Mutating a minibinder against a peptidase C45 protein

The target is a peptidase C45 hydrolase domain-containing protein.

Target sequence: MYQIKGYFSSLKGNHYEIGKQQGEFVKKHPYLIPQFIQQENLISDNHWAESRNVLKQYCPGINEEIEGFCEVLKIPSRNMMYYYQTLLKAGCSHCAVLPKKTDLKHTYVLRNFDLSPQIDDMRFCSTHVEGAYAHSGFSTQYFGRTEGVNEHGLSITFSACGQPVGNIEGLRKPMVNGLQCFAVIRVILEKCRNTHEATSLIKEMPIASNINIIVADPLNAAHIEIFDGHKSITTINEESQAFTVSTNHAVSSPIQKLNNRKLEQSTKRYHILHEHLNRNEQVSMESLKGLVEEEYPIGVTVHNYEEWFGTLHSVLIDLQDRTLNICFGSPLLNEWYSLKVGESLPFSEVNVNFKNKTYADFWREEKNEMTPKD

Starting binder sequence: MDDMSKELRKIVKEEIKELEKLKTEKEIQKELNKFLREQKKKLDDFEFDFLAFFLIIDVLVMLRKNYEKEQKKK

Here is the predicted structure of the unmutated complex.
């Protein structure tokens, strides 16, 4: 068992001022710099200009936030990997459950984020940009969010979907000149009040990442699958199935036709969540918490940190109350904290416990050319 | 299949040892690209995605350690 620092930041102001606040944070923790900042300029003038233009159009203010950050650190903004990298292969489990299926008749969201603590901020943020909606969620690459909920009770969570794309030699190139998912999440939280607004905005965005998104508000949810720029949107409401589940593979027919390769562990995590929601008429926050307080393959929490697929945080959200229950690291080893959107944690730093476990067959590809009838 | 991740991680660890001998990010990037091109010829897309994933994280860990050493020299 070993410990890594987790952090809390309260970020208020215009985008430029928030960028400076983030720059001051990184100055205090310089070991975070090599994660997402190149020491030599490796991006072309054209790629940098294109990335800035896409951000200006679809994520207004993010360029200014990056400039404020870079001013404090005295580095060229062009050196930020945020303009350059689109590779994402994070593990994730998430679901949204509408009021018909919950004990309190509130919408619940459950989320695990699985990756390496070596390339993560390990940082929870309360963020309020002037003229935008306040929101709370874990940060990544300083400016982005891995999930969150805003003051209107709109939440967004994501998972990597299928085979990644990126600007790395030999890897499939992004089919779309567009946004990284972390910027999409940030902007949805800042600009949207509900699932309808979020899905409408996502439809118009050029998104370079291959991802699954769940958006949910107190009344509705949507499951959005994006692969090579193709988008499949499934609206979830009380009249249909009152929940949706996602992990690291596509479940919609249009996206499966484009990419049906997946890992057995992705399908198993999906089934753990889906079967719990399907077999129970109603679920409680505590029963959902039990799914992340149980280790794979019985629950969905993963300790495969030495292979870069370990749970870095768990989040449970009540959308009507705008209340988050968060856990830094694995909930088997760490405490939960409860707070409302915009509130502060009682600390700026916390020790997060980690313990590695190797799982048999964890990287086995699922073969499913023809599924036998039962 | 199951043993594939062990084999890929071993290949990555050997490449990290070679990258650790280099002094600049440009040298590291050039060697990394050469290695990735060579591996792309040997692996299918699924295998390559895992190799790239393991390699990128190990490179970032290496770069963090190098940065920490440089900061301690000041």
């Amino acid at each position: 068992m070993y410990q890594i620092k987790g952090y809390f930041s309260s970020l208020k102001g215009n985008h430029y001022e928030i960028g400076k606040q983030q720059g001051e944070f990184v100055k205090k923790h310089p070991y975070l710099i090599p994660q997402f900042i190149q020491q030599e300029n490796l991006i072309s003038d054209n790629h940098w200009a294109e990335s800035r233009n896409v951000l200006k159009q679809y994520c207004p203010g993010i360029n200014e936030e990056i400039e404020g950050f870079c001013e404090v650190l005295k580095i060229p903004s062009r050196n930020m990997m945020y303009y350059y990298q689109t590779l994402l292969k994070a593990g994730c489990s998430h679901c949204a459950v509408l009021p018909k299926k919950t004990d309190l008749k509130h919408t619940y969201v459950l989320r695990n984020f699985d990756l390496s603590p070596q390339i993560d901020d390990m940082r929870f943020c309360s963020t309020h940009v002037e003229g935008a909606y306040a929101h709370s969620g874990f940060s990544t690459q300083y400016f982005g969010r891995t999930e969150g909920v805003n003051e209107h009770g709109l939440s967004i969570t994501f998972s990597a979907c299928g085979q990644p794309v990126g600007n790395i030699e030999g890897l499939r190139k992004p089919m779309v000149n567009g946004l990284q998912c972390f910027a999409v999440i940030r902007v949805i939280l800042e600009k949207c009040r509900n699932t309808h607004e979020a899905t409408s905005l996502i439809k118009e965005m050029p998104i370079a990442s291959n991802i699954n998104i769940i958006v949910a508000d107190p009344l509705n949810a949507a499951h959005i699958e994006i692969f090579d720029g193709h988008k499949s949107i499934t609206t979830i409401n009380e009249e249909s199935q009152a929940f949706t589940v996602s992990t690291n593979h596509a479940v919609s027919s249009p996206i499966q036709k484009l990419n049906n390769r997946k890992l057995e562990q992705s399908t198993k995590r999906y089934h753990i969540l889906h079967e719990h929601l399907n077999r129970n008429e109603q679920v409680s926050m505590e029963s959902l918490k039990g799914l992340v307080e149980e280790e794979y393959p019985i629950g969905v929490t993963v300790h495969n940190y030495e292979e870069w697929f370990g749970t870095l945080h768990s989040v449970l959200i009540d959308l009507q109350d705008r209340t988050l229950n968060i856990c830094f690291g694995s909930p088997l080893l760490n405490e939960w904290y409860s707070l409302k959107v915009g509130e502060s944690l009682p600390f700026s730093e916390v020790n997060v416990n980690f313990k590695n476990k190797t799982y048999a067959d964890f990287w086995r590809e699922e073969k499913n050319e023809m599924t036998p009838k039962d | 299949m199951d043993d594939m991740s062990k084999e890929l991680r071993k290949i990555v660890k050997e490449e990290i040892k070679e990258l650790e001998k280099l002094k600049t990010e440009k040298e590291i990037q050039k060697e990394l690209n050469k290695f990735l091109r060579e591996q792309k010829k040997k692996l299918d897309d699924f295998e390559f995605d895992f190799l790239a994933f393991f390699l990128i994280i190990d490179v970032l860990v290496m770069l963090r350690k190098n940065y920490e050493k440089e900061q301690k020299k000041k």

All structures and changes in binding described here are computed predictions, not measurements.

1. Binder E68, in helix 3, rests against target Y31. Is it true that E68M would impair recognition of the target? Prediction: Not true; recognition stays about steady, and the starting design is retained. M68 also rests against Y31, which suggests that this contact needs some side-chain length but no negative charge.

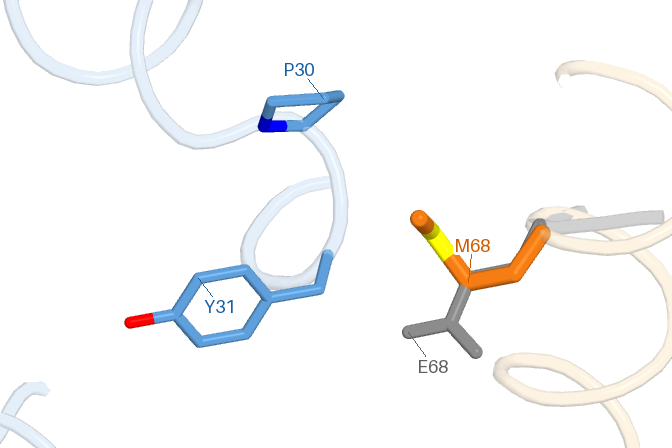
E68M beside target P30 and Y31, with the old side chain in gray, the new one in orange and target residues in blue. Here and below, any dashes link polar atoms that lie close in one sampled model; only those that persist from model to model count as bonds in the text.

2. Binder R9, in helix 1, forms a salt bridge with target E307, while F48, in helix 3, lies against target G170 and L171. Does R9A/F48R help, hurt or make no difference? Prediction: It hurts badly and is dropped. Neither new residue keeps a steady hold on the target, and binder R37 loses its salt bridge to target E169. Shortening residue 9 or bringing a charge near the nonpolar L171 could be responsible, but the two effects cannot be separated.

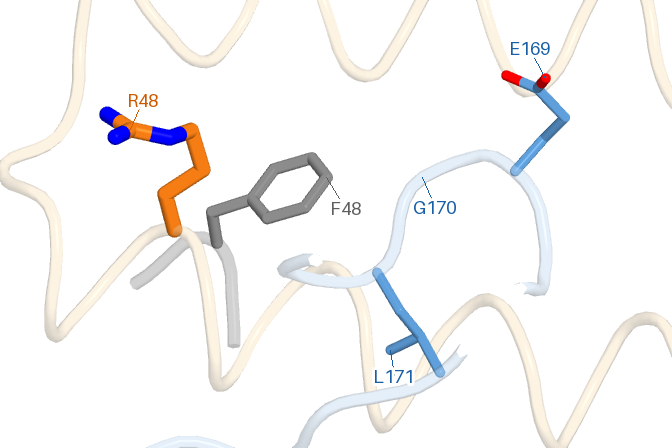
F48R with target E169, G170 and L171.

3. Binder D44, in the loop before helix 3, makes a salt bridge with target R261. Is the D44F variant predicted to be the better binder? Prediction: No, far worse, so D44 stays. F44 finds no lasting partner, and binder K40 loses its hydrogen bond to the backbone of target G170. The likely cost is giving up a charge partner for R261 in return for a hydrophobic ring with nowhere to settle on the target.

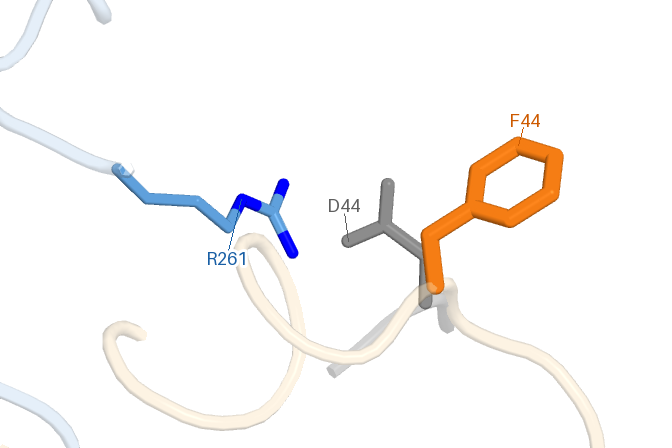
D44F with target R261.

4. Binder N33, in helix 2, touches target E169. How does N33E affect the bound state? Prediction: The bound state is about as stable as before, and the mutation is not kept. E33 still touches E169, placing like charges together, and binder R37 loses its salt bridge to that residue. New contacts, including a hydrogen bond from binder D49 to target Q163, may offset this.

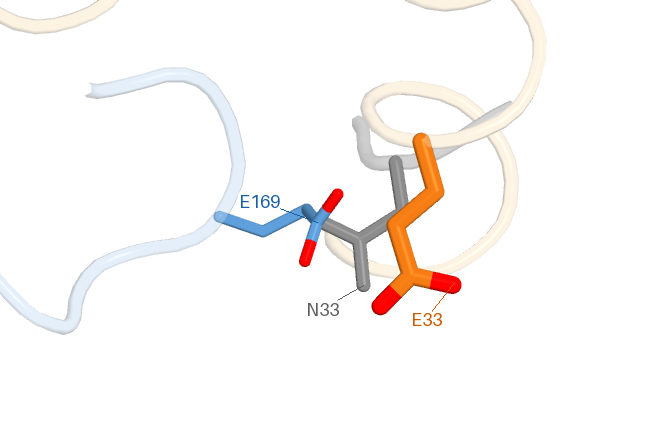
N33E with target E169.

5. Binder F46, in helix 3, sits against target R261, L263 and E365. What is the expected effect of F46N on binding? Prediction: Essentially none, so F46 stays. N46 hydrogen-bonds to R261 and still touches E365, while binder D49 replaces D44 as the salt-bridge partner of R261. These polar contacts appear to make up for the missing ring.

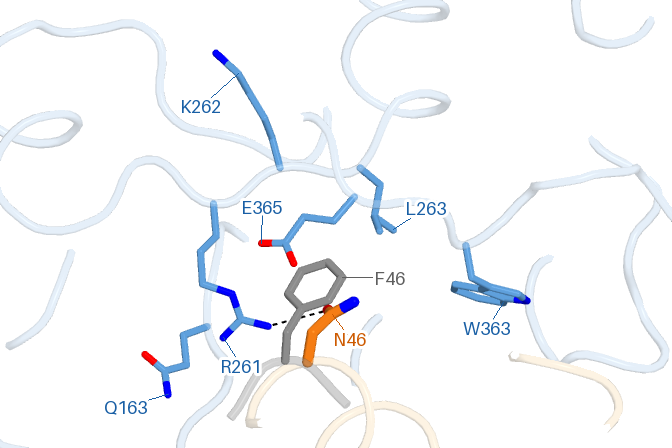
F46N with target Q163, R261, K262, L263, W363 and E365.

6. The ring of binder F48 meets the target loop at G170 and L171. Does F48H weaken modelled binding? Prediction: No, binding is about unchanged, and the starting design remains the best design so far. H48 makes no persistent contact, and the binder shifts, with its N33 gaining a hydrogen bond to target E169 as its R37 loses the salt bridge there. The contacts of F48 thus seem dispensable, so their loss alone probably does not explain variant 2.

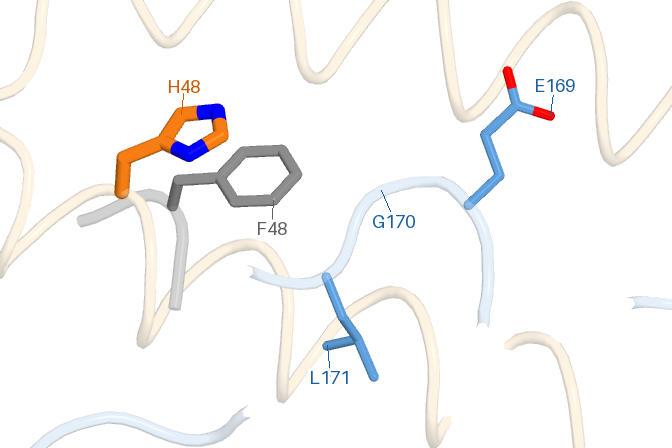
F48H with target E169, G170 and L171.

7. In helix 3, binder F54 touches target W363, and binder I57 touches target S116, I119 and W308. Is it true that F54W/I57V would impair recognition? Prediction: Not true; recognition improves, and this becomes the best design so far, with both mutations carried forward. W54 keeps W363, reaches W308 and hydrogen-bonds to the backbone of target E307. The smaller V57 keeps I119 and W308 but gives up S116. Tryptophan's ring NH, a donor that phenylalanine lacks, offers a plausible explanation, though neither mutation is tested alone.

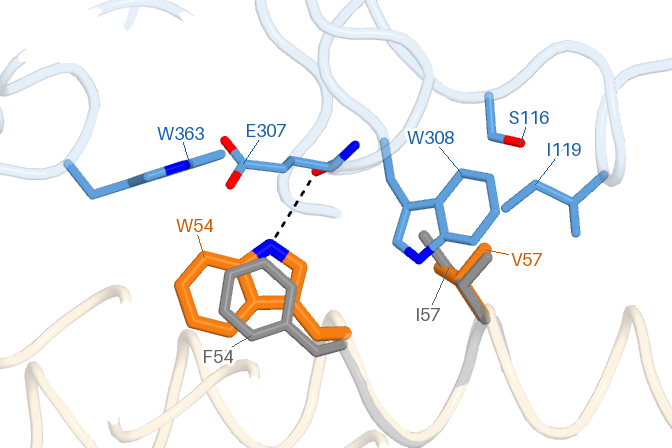
F54W/I57V with target S116, I119, E307, W308 and W363.

8. Binder S5, in helix 1, contacts target W363, and binder L36, in helix 2, contacts target E169. Is S5K/L36M helpful, harmful or neutral? Prediction: Harmful, and neither mutation is kept. K5 retains W363 and adds a salt bridge to target E307, but binder R9 no longer nestles against E307. M36 lies on target G170, whose backbone loses its hydrogen bond from binder K40. Each new side chain may be competing with a neighbour for a site already occupied.

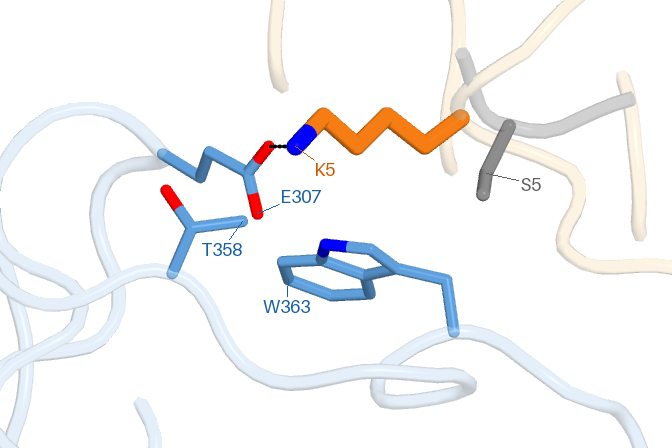
S5K with target E307, T358 and W363.

9. In the best design so far, binder F46 lies across target R261, K262, L263 and E365. Is the F46P variant predicted to bind better? Prediction: No, far worse, and it is discarded. No reliable bound arrangement emerges, so its contacts cannot be described. Proline lacks a backbone NH and restricts the chain, so it may distort this early part of helix 3, while offering R261 neither an aromatic face nor a polar side chain.

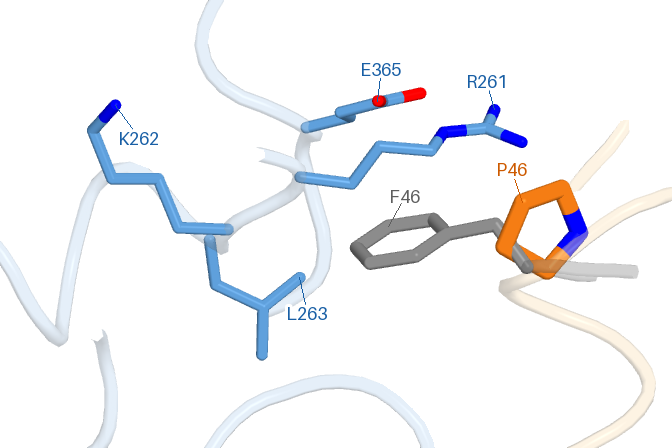
F46P, superimposed on the earlier design's bound position, with target R261, K262, L263 and E365.

10. Binder L60, in helix 3, leans on target I119. What does L60K do to the bound state? Prediction: Its stability is essentially unaltered, and L60 stays. K60 still meets I119, presumably through its hydrocarbon stem, and adds a hydrogen bond to the backbone of target Q35. Binder Q29 loses touch with target E40 and N41. The new bond may earn little because water can satisfy the same groups.

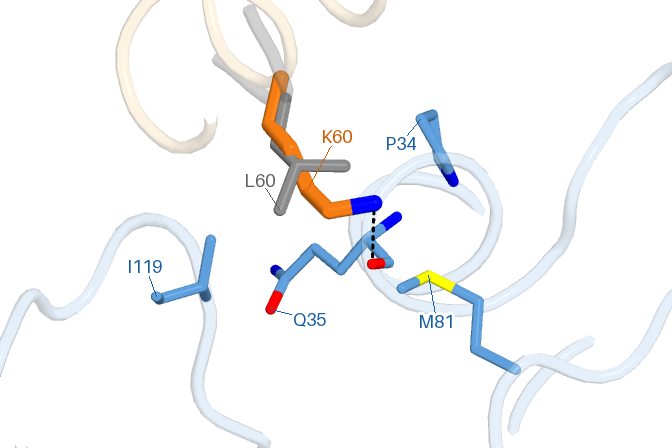
L60K with target P34, Q35, M81 and I119.

11. Binder F50, in helix 3, contacts target K89, L263 and W363. In short, what is F50I expected to do to binding? Prediction: It enhances binding and joins F54W/I57V in the best design so far. I50 touches only W363, which binder F53 now reaches too. Binder R9 trades its salt bridge with target E307 for a hydrogen bond to the backbone of target E306. A smaller side chain may let its neighbours fit better, even though it touches less of the target itself.

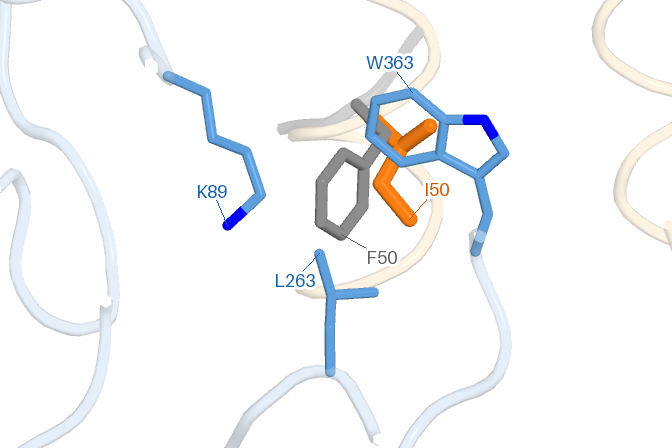
F50I with target K89, L263 and W363.

12. In helix 3, binder D49 rests on target P164, while binder D58 touches and hydrogen-bonds to target W308. Does D49E/D58E make the modelled binding weaker? Prediction: Yes, weaker, so both aspartates stay. E49 reaches target Q163 as well as P164, and E58 touches W308 without the hydrogen bond. The salt bridge from binder D44 to target R261 also disappears. With charge conserved, the extra length probably upsets the polar geometry, at either position or both.

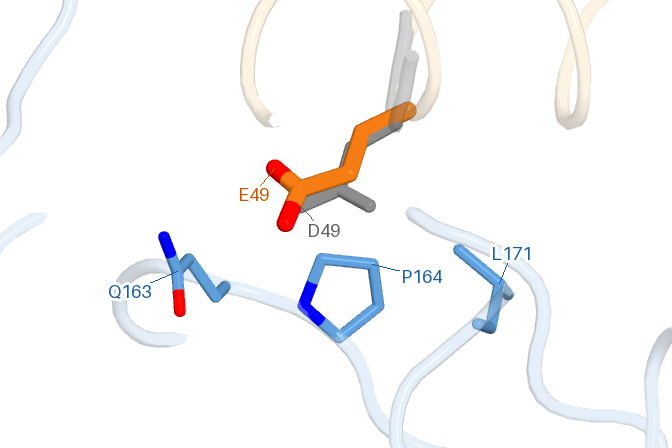
D49E with target Q163, P164 and L171.

13. With F50I in place, binder L60 still contacts target I119. Is it true that L60K would now impair recognition? Prediction: Not true; recognition holds roughly steady, and the mutation is again left out. K60 keeps I119 and bonds to the backbone of target Q35 as before, while binder Y67 loses contact with target P30. Position 60 seems to accept either side chain, perhaps because both cover I119.

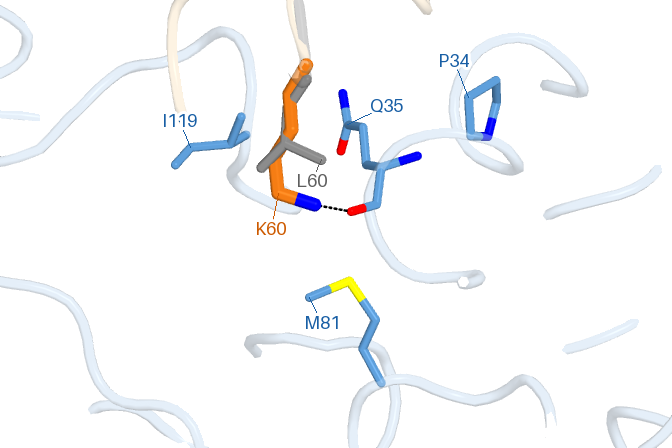
L60K with target P34, Q35, M81 and I119.

14. Binder F46 spans target R261, K262, L263 and E365, and binder L60 meets target I119. How does F46L/L60K rate: does it help, hurt or do neither? Prediction: It hurts and is not adopted. L46 keeps only L263 and E365, K60 touches I119 without bonding to Q35, and binder D44 loses its salt bridge to R261. Since L60K alone is neutral in this design, F46L is the likelier cause, by itself or in combination. Unlike phenylalanine or asparagine, leucine does not engage R261, which may explain the difference.

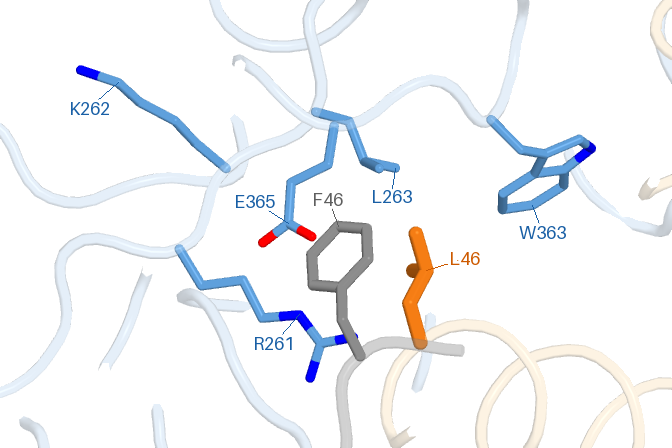
F46L with target R261, K262, L263, W363 and E365.

The best design overall is variant 11, carrying F50I/F54W/I57V. It is predicted to bind better than the starting design, with a confidently modelled interface.

Final binder sequence: MDDMSKELRKIVKEEIKELEKLKTEKEIQKELNKFLREQKKKLDDFEFDILAFWLIVDVLVMLRKNYEKEQKKK

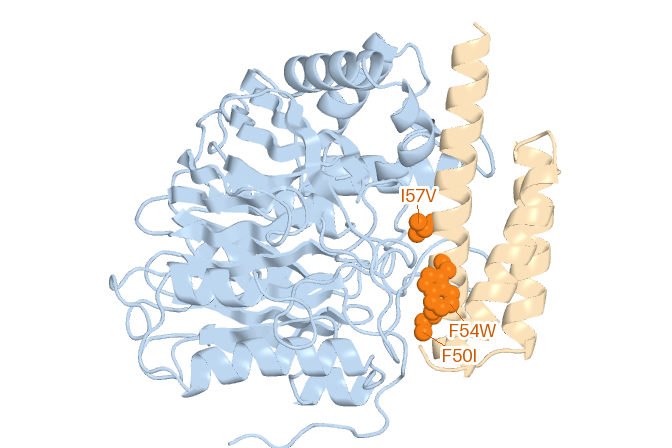
The whole final complex, with the target in pale blue, the binder in pale orange and side chains that differ from the start as orange spheres.

What does this target want from a binder? The predictions favor a largely hydrophobic face on binder helix 3, laid against the target's loops. On that face, isoleucine is preferred to phenylalanine at position 50, beside target W363, and the aromatic F53 spans target L88, K89, L115, W308 and W363. Binder W54 and V57 are favored as a pair, supplying a ring that bonds to the backbone of target E307 and a small nonpolar group against target I119 and W308.

Around this core, the predictions favor keeping target R261 engaged, with aspartate at binder position 44 and phenylalanine or asparagine at 46. They also support retaining binder R9 near target E306, binder K40 at target G170, and the short acids at binder positions 49 and 58. Binder positions 33, 48, 60 and 68 tolerate glutamate, histidine, lysine and methionine respectively, without gain.

The changes to avoid most, by these predictions, are F46P, D44F and R9A/F48R, followed by S5K/L36M, D49E/D58E and F46L/L60K. An added salt bridge or hydrogen bond does not by itself improve predicted binding, so each mutation is best judged together with what its neighbours gain or lose.